# Shaping a nanobody against a Nitrospina J domain-containing protein

A tryptophan set in a helix, with aliphatic side chains and glutamates nearby, was the landmark of the site modelled on this J domain-containing protein from Nitrospina. The binder was a nanobody (VHH). All structures and binding effects here came from prediction, so they are plausible estimates and were never measured.

Target sequence: MFDKLFDWMKKNEPSKEAPPETAELTPEAKQALIKNWYATLGVPEGSDLGTCRRAWKQLLAKYHKDLISEDDDAQQEASRMTQRINEAYRGLQDELF

Starting nanobody: EVQLQESGGGLVQAGGSLRLSCAASGSISGYLIAGWYRQAPGKQREVVAVITSGGSTHYVDSVKGRFTISRDNAKNTVYLQMNSLKPEDTAVYYCNVRAGLSGADQEWGKGTLVTVSS

Co-folded model of the target and the binder:
């Protein structure tokens, strides 16, 4: 087993060139990530960009008050959630629109 | 353009655990998706786990419940905790980051060998 794997590794040793395109995200993985982006913004799957943008702005405003809160736990949660909602909006905008 | 380097591979008995690390030469916060892929003898490279910059994850069915991907943007590092390892997990494991869902702006690590003996 080890000798066969080692020989295989020598033939397939990583290079500075891009690997073969056989290593793609599956449709299932892409759909799961997209579904999570809509859910993070609290909008239905397939919502248009305007709807996503309005939801995103509303969520930003909500968490902005917590970001300046004296409560350290609330502040840390707001920072994490802001990162997630920004990713969701950026992901939908860049990948679907 | 970051450079990725995997570490933590090795020989482990079935049922054992390994933690893979992928260190980036620069910031990975601009890469939407980080992931681990593997290529076993005689097979094509396949996705194992992916994680977004916001923490959303997806796993291939064969590793669900056993593997956990995580990402530390402050340390520019991606991790794969592999528990309950099986001989069929034997492969070269590759770290990957990508700017989006397409492969246009992605970077690959050089790979780290994981061998699981029975």
């Amino acid at each position: 087993m080890f000798d066969k794997l080692f020989d295989w590794m020598k033939k397939n040793e990583p290079s500075k060139e891009a690997p073969p395109e056989t290593a793609e995200l599956t449709p299932e993985a892409k759909q799961a990530l997209i579904k999570n982006w809509y859910a993070t913004l609290g909008v239905p799957e397939g919502s248009d960009l305007g709807t996503c943008r309005r939801a995103w702005k509303q969520l930003l405003a909500k968490y902005h008050k917590d970001l300046i809160s004296e409560d350290d736990d609330a502040q840390q949660e707001a920072s994490r959630m802001t990162q997630r909602i920004n990713e969701a909006y950026r992901g939908l905008q860049d990948e679907l629109f | 353009e970051v450079q990725l380097q995997e570490s933590g591979g090795g020989l482990v008995q079935a049922g054992g655990s390994l933690r893979l690390s992928c260190a980036a030469s620069g910031s990975i916060s601009g890469y939407l998706i980080a992931g681990w892929y593997r290529q076993a003898p005689g097979k094509q490279r396949e996705v194992v786990a992916v994680i977004t910059s916001g923490g959303s994850t997806h796993y291939v069915d064969s590793v669900k419940g056993r593997f956990t991907i995580s990402r530390d943007n402050a340390k520019n590092t991606v991790y794969l905790q592999m528990n309950s390892l099986k001989p069929e997990d034997t492969a070269v494991y590759y770290c990957n980051v990508r700017a989006g869902l397409s492969g246009a702006d992605q970077e690959w690590g050089k790979g780290t060998l994981v061998t699981v003996s029975s």

Numbering runs sequentially along each chain and follows no antibody scheme. In the starting model, the nanobody's L32 in CDR1 and L101 in CDR3 lay against that tryptophan, W37, while CDR2 hydrogen-bonded to target E87. Each step made substitutions in the running best nanobody and was compared with it.

## Step 1: H58→Y and G100→S

With H58→Y and G100→S, the nanobody was predicted to bind better, and both substitutions were carried forward. In CDR2, histidine had rested on target A29 and A32, and the longer tyrosine also reached E28. Position 100 in CDR3 only grazed target E95 as either residue. Wider coverage of the helix by tyrosine is a plausible cause, although neither substitution was tested alone.

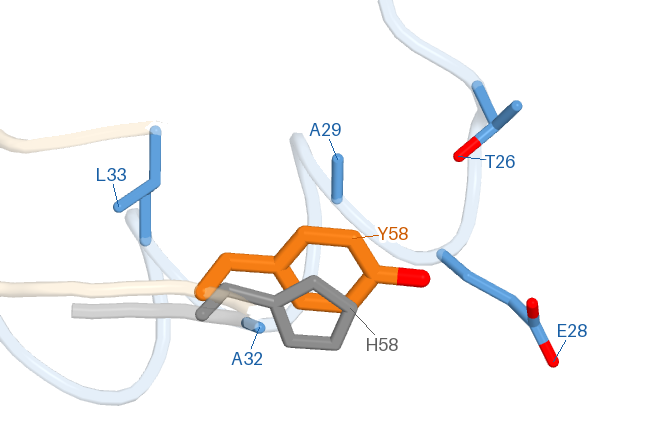
H58→Y beside target E28, A29 and A32, with the old side chain in gray, the new one in orange and target residues in blue. Dashes in these pictures mark polar contacts in a single prediction; only those that persist from model to model count as bonds in the text.

## Step 2: G54→R

G54→R in CDR2 brought a large predicted loss and was discarded. Glycine had hydrogen-bonded to target E87 through its backbone. Arginine kept that bond and added one to target Q83, but the nanobody's T52 lost its packing against E87, and S53 lost its backbone bond to Q83. The long side chain probably gained its contacts by disturbing the rest of the loop.

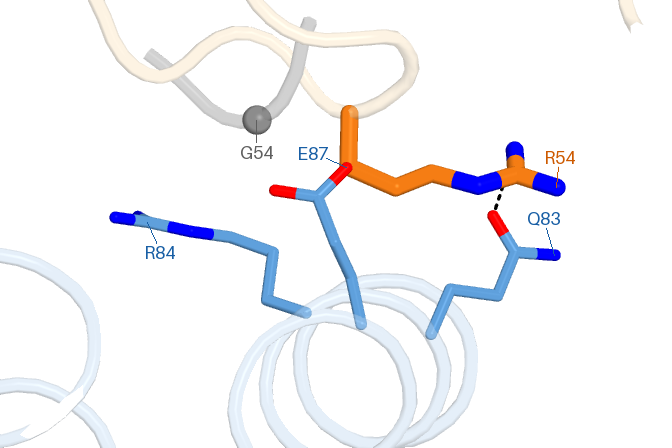
G54→R near target Q83, R84 and E87.

## Step 3: S56→Y

S56→Y was computed to be favorable and entered the running best. This CDR2 serine had scarcely reached target L33, N36 and E87, whereas tyrosine lay against A32, L33 and N36. Nearby, the nanobody's I33 replaced V50 in contact with target L33. The ring presumably buried helix surface that serine was too small to cover.

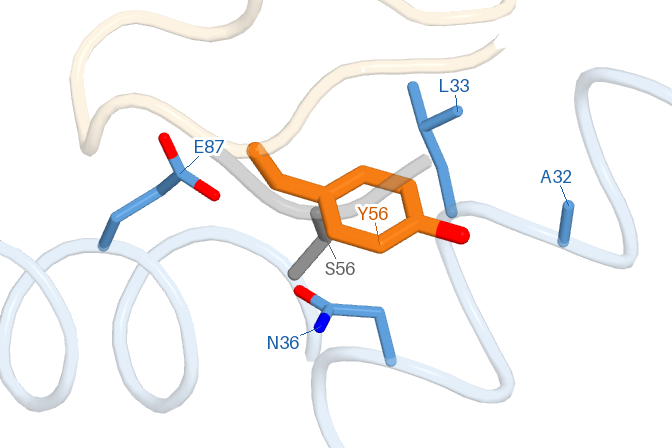
S56→Y with target A32, L33, N36 and E87.

## Step 4: Y56→S and Y58→N

The modelled interaction became much weaker with Y56→S and Y58→N, so both CDR2 tyrosines stayed. Serine offered a hydrogen bond to target N36 in place of the ring's broad contact, and asparagine touched target A29 but no longer A32. Other nanobody contacts with target L25 and L33 also disappeared. Small polar groups apparently could not replace the paired rings, though the share of each substitution was unresolved.

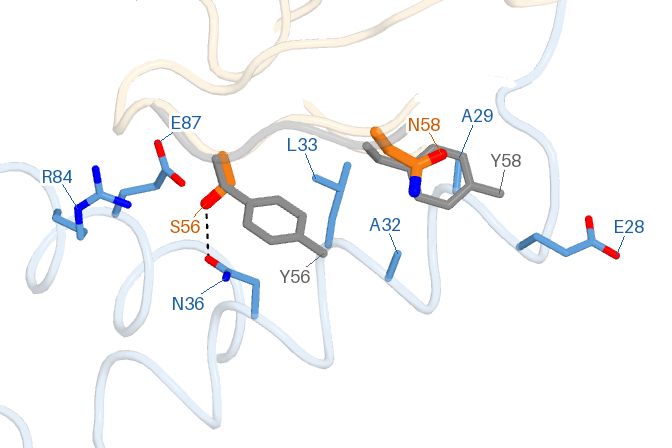
Y56→S and Y58→N with target A29, A32, L33 and N36.

## Step 5: L32→R and I33→L

L32→R and I33→L, both in CDR1, gave a predicted gain and were retained. Leucine at position 32 had touched target W37 and E87. Arginine still lay against W37 and formed salt bridges with target D94 and E95, a natural role for a hydrocarbon stem ending in a positive charge. At nanobody position 33, leucine kept isoleucine's contact with target L33 and added target L25. Either substitution, or both, could have supplied the gain.

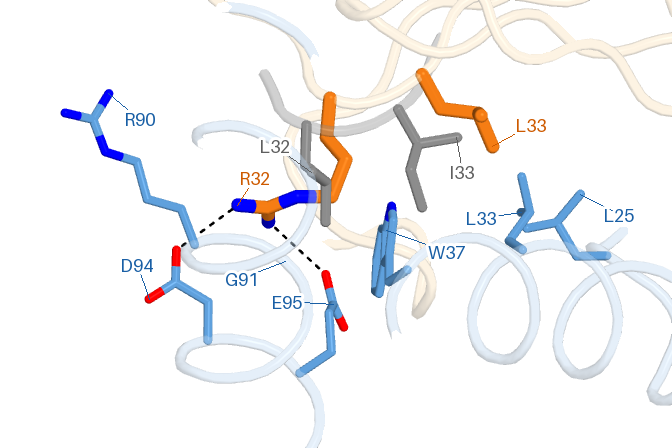
L32→R and I33→L among target L25, L33, W37, D94 and E95.

## Step 6: L101→H

L101→H in CDR3 was computed to be strongly unfavorable and was dropped. Leucine had nestled among target L25, I34, W37 and E95, with a backbone hydrogen bond to E95. Histidine retained only the packing against W37 and E95, and the nanobody's R32 lost its W37 contact and E95 salt bridge. A flat, polar ring seemed poorly suited to this largely nonpolar patch.

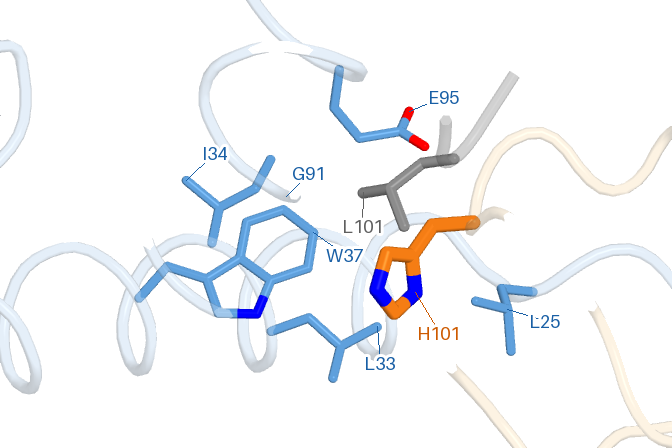
L101→H with target L25, I34, W37 and E95.

## Step 7: T52→K

The T52→K variant was predicted to bind far worse, and threonine remained. This CDR2 residue had sat against target E87 and hydrogen-bonded to it. The lysine variant could not be placed reliably, so its contacts were unknown. Although lysine complements glutamate in charge, it may have been too long for the space.

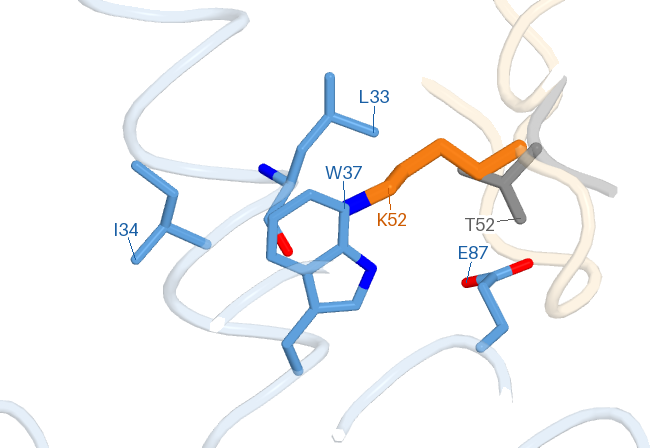
T52→K laid onto the earlier design's pose, near target L33, I34, W37 and E87.

## Step 8: Y56→N and A99→K

Y56→N and A99→K left predicted binding about the same, and neither was adopted. Like tyrosine, asparagine touched target L33 and N36, and it added hydrogen bonds to N36 and the backbone of L33. These may have compensated for the missing ring. In CDR3, lysine merely brushed target E95, as alanine had, and formed no salt bridge.

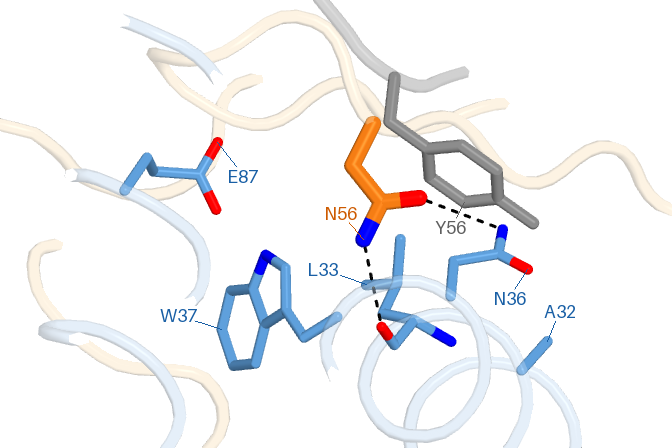
Y56→N beside target A32, L33 and N36.

## Step 9: G54→S

G54→S strengthened the modelled interaction and became part of the running best. Serine preserved glycine's backbone bond to target E87, added a side-chain hydrogen bond to the same residue, and settled against target Q83 and R84. No contacts were lost elsewhere. Unlike arginine, it appeared small enough to supply a donor without displacing its neighbors.

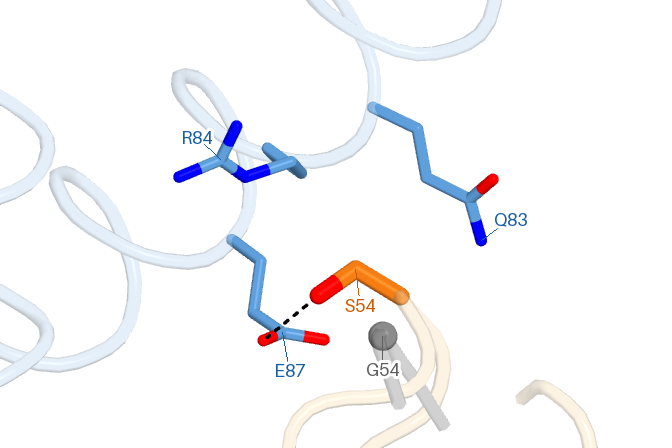
G54→S with target Q83, R84 and E87.

## Step 10: R32→Q

A predicted loss followed R32→Q, so arginine was kept. Glutamine still touched target W37 and found a hydrogen bond to the backbone of E87, but the salt bridges to D94 and E95 were gone. This single substitution suggested that arginine's charge and reach mattered in their own right, which the paired change in step 5 could not establish.

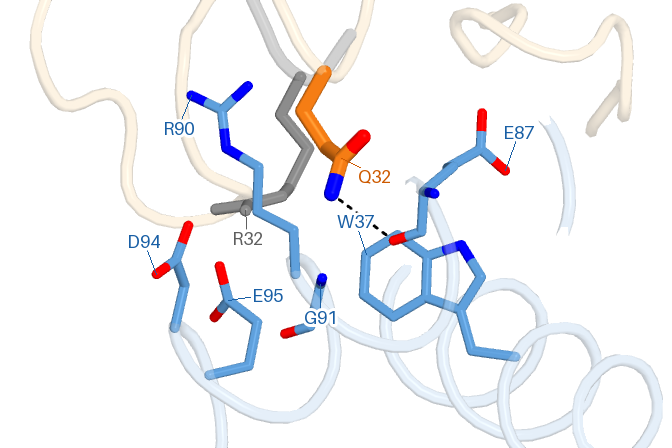
R32→Q among target W37, E87, D94 and E95.

## Step 11: S54→N

S54→N was computed to be unfavorable and was set aside. Asparagine touched target R84 and E87 and kept the backbone bond, but lacked serine's side-chain bond to E87. The nanobody's S53 also lost its backbone bonds to target Q83 and E87, and T52 its packing against E87. Even a modest increase in size seemed to unsettle this loop.

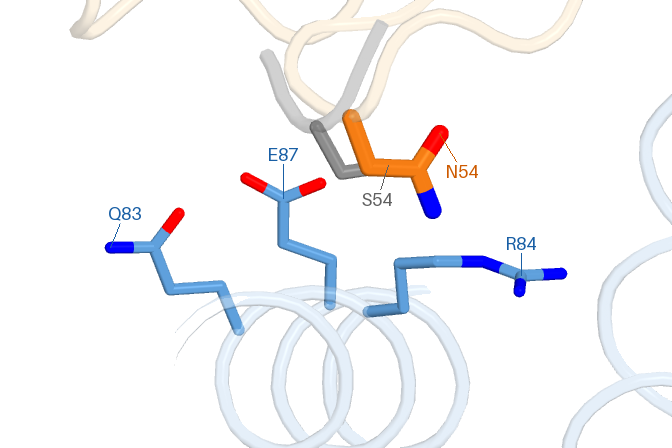
S54→N beside target Q83, R84 and E87.

## Step 12: L101→A

With L101→A, the nanobody was predicted to bind worse, and leucine stayed. Alanine held on to target E95 but could not reach L25, K30, I34 or W37. As in step 6, the nanobody's R32 lost its W37 contact and E95 salt bridge, and new hydrogen bonds from S102 in CDR3 did not make up the difference. Leucine therefore probably both filled the nonpolar patch and helped position the arginine.

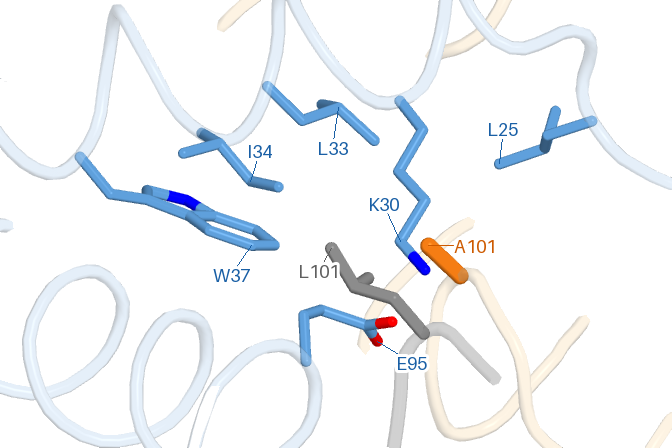
L101→A among target L25, K30, I34, W37 and E95.

## Step 13: V50→I

V50→I in CDR2 made no appreciable difference to predicted binding and was not kept. Valine had only skimmed target L25. Isoleucine made fuller contact, but the nanobody's L33 lost its own contact with that residue, so the substitution may simply have traded one for the other.

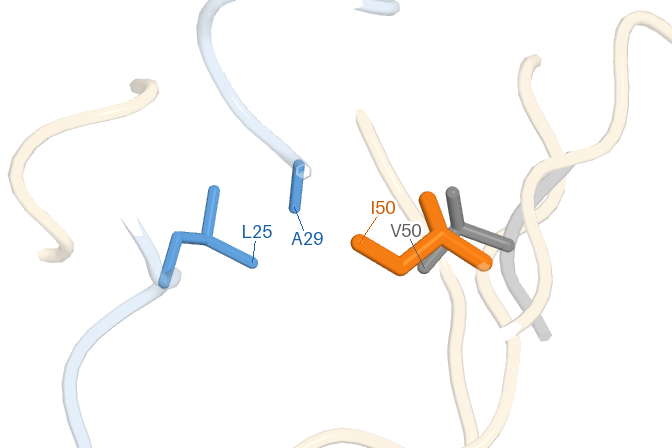
V50→I near target L25 and A29.

## Step 14: S54→G and Y56→I

Together, S54→G and Y56→I produced a large predicted loss, leaving the running best unchanged. Glycine gave up serine's side-chain bond to target E87 and its packing against Q83 and R84. Isoleucine touched target N36 but, unlike tyrosine, missed target L33. Undoing step 9 presumably accounted for part of the loss, and poorer coverage of the helix may have added to it.

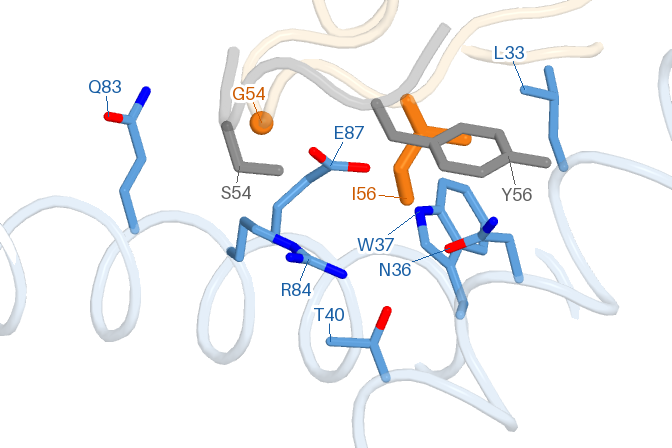
S54→G and Y56→I with target L33, N36, Q83, R84 and E87.

## Step 15: S54→H

The modelled interaction weakened with S54→H, and serine was retained. Histidine hydrogen-bonded to target Q83 and E87, but serine's contact with R84 vanished, as did the backbone bond from the nanobody's S53 to Q83. Arginine and asparagine had broken that same bond, which suggested that loop geometry counted for more than added side-chain contacts.

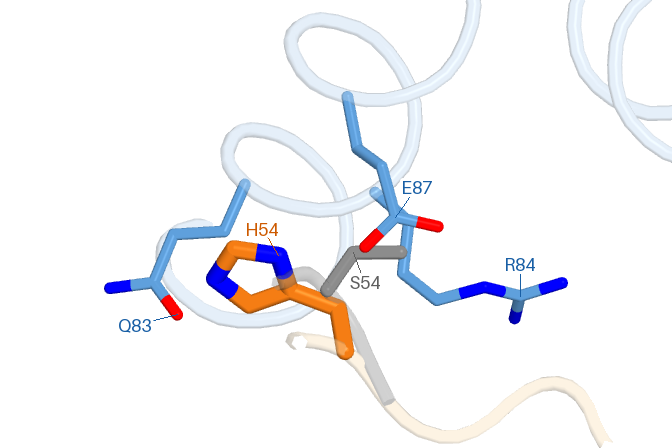
S54→H near target Q83, R84 and E87.

## Step 16: R32→D and T52→D

The variant carrying R32→D and T52→D was predicted to bind far worse and was rejected. Arginine's contacts with target W37, D94 and E95 disappeared, along with threonine's hydrogen bond to E87. Both aspartates sat close to the negative charge of E87, and the nanobody's S53 lost its backbone bonds to the target. Repulsion probably compounded the missing contacts, although the cost of each substitution could not be separated.

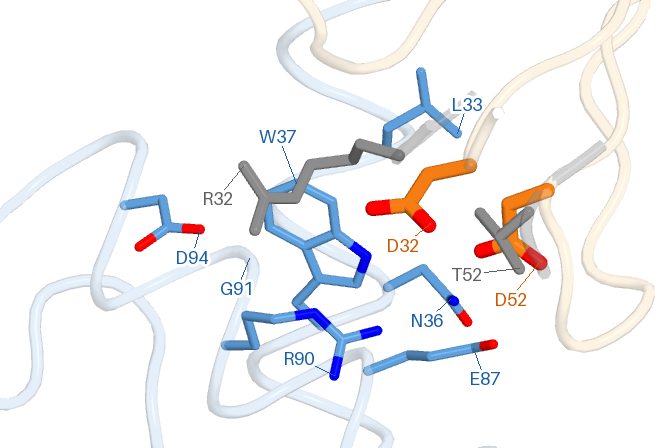
R32→D and T52→D among target W37, E87, R90 and D94.

## Step 17: L33→M and Y58→K

The combination of L33→M and Y58→K was computed to be highly unfavorable, and neither was carried forward. Methionine touched target L25 and L33, just as leucine had. Lysine kept tyrosine's contacts with target E28, A29 and A32 and even added a salt bridge to E28. The contacts did not explain this loss or show which substitution caused it.

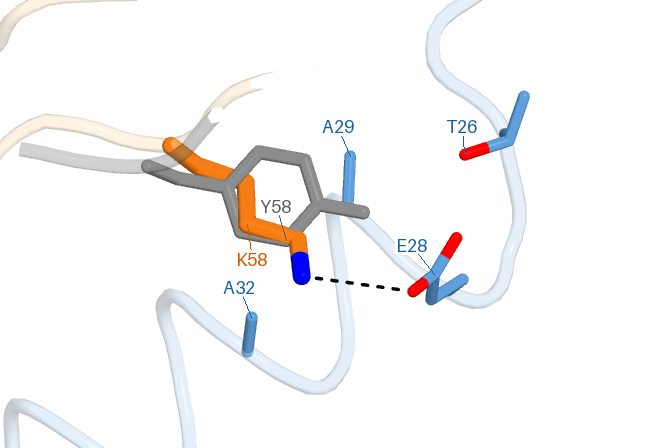
Y58→K beside target T26, E28, A29 and A32.

## Step 18: V50→L

Predicted binding was essentially unchanged by V50→L, so valine remained. Leucine rested against target L25, which valine had hardly reached, and the nanobody's R98 also gained contact there. As with isoleucine, extra packing brought no clear benefit, perhaps because the nanobody's L33 and L101 already covered that residue.

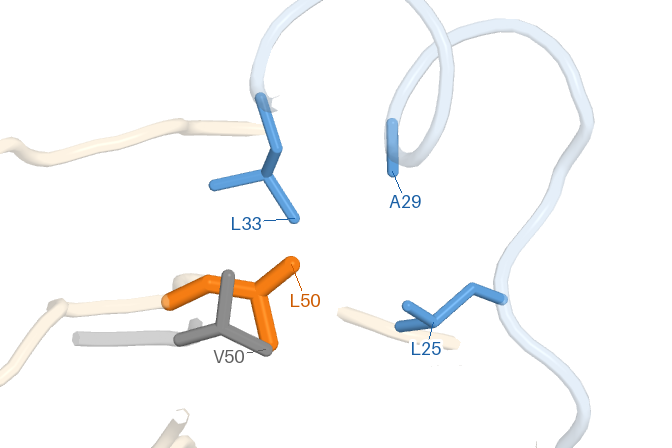
V50→L with target L25, A29 and L33.

## The resulting design

The best design overall was the one reached in step 9, carrying L32→R, I33→L, G54→S, S56→Y, H58→Y and G100→S. It was predicted to bind far better than the starting nanobody, and its interface was modelled with confidence.

Final nanobody: EVQLQESGGGLVQAGGSLRLSCAASGSISGYRLAGWYRQAPGKQREVVAVITSSGYTYYVDSVKGRFTISRDNAKNTVYLQMNSLKPEDTAVYYCNVRASLSGADQEWGKGTLVTVSS

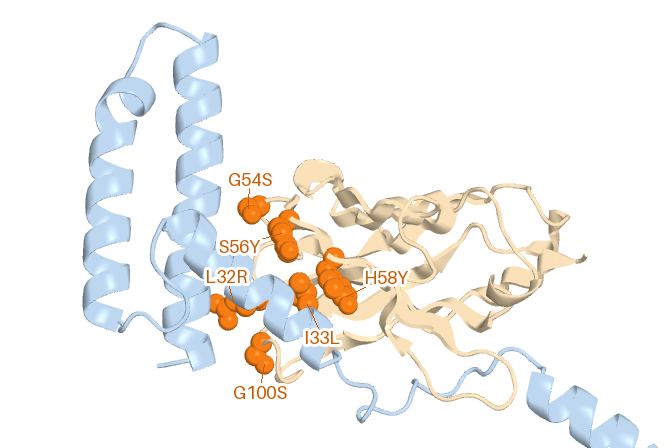
The whole final complex, with the target in pale blue, the nanobody in pale orange and the side chains that differ from the start as orange spheres.

## What this target wants from a binder

Around target E87, the predictions favored small hydroxyl-bearing residues: T52, S53 and S54 in the nanobody, whose side chains and backbone formed a hydrogen-bond network. Beside target W37, they favored leucine at nanobody position 101 to fill the nonpolar patch and arginine at position 32 to reach target D94 and E95.

Along the target helix from E28 to N36, the favored design placed tyrosines at nanobody positions 56 and 58, although asparagine at 56 did about as well when paired with A99→K. Leucine at position 33 spanned target L25 and L33, but substitutions at 33 and 58 were never tested alone. The same caution applied to S100, which hardly met the target. Position 50 accepted valine, isoleucine or leucine. Framework residues R45, Y94 and W108 lay against the target loop around P19 and were never varied.

The predictions argued against side chains larger than serine at nanobody position 54, lysine at 52, glutamine at 32, and histidine or alanine at 101. They also disfavored paired acidic residues near target E87 and replacing both tyrosines with small polar residues. A new hydrogen bond or salt bridge did not guarantee a predicted gain, particularly when neighboring residues lost their own contacts.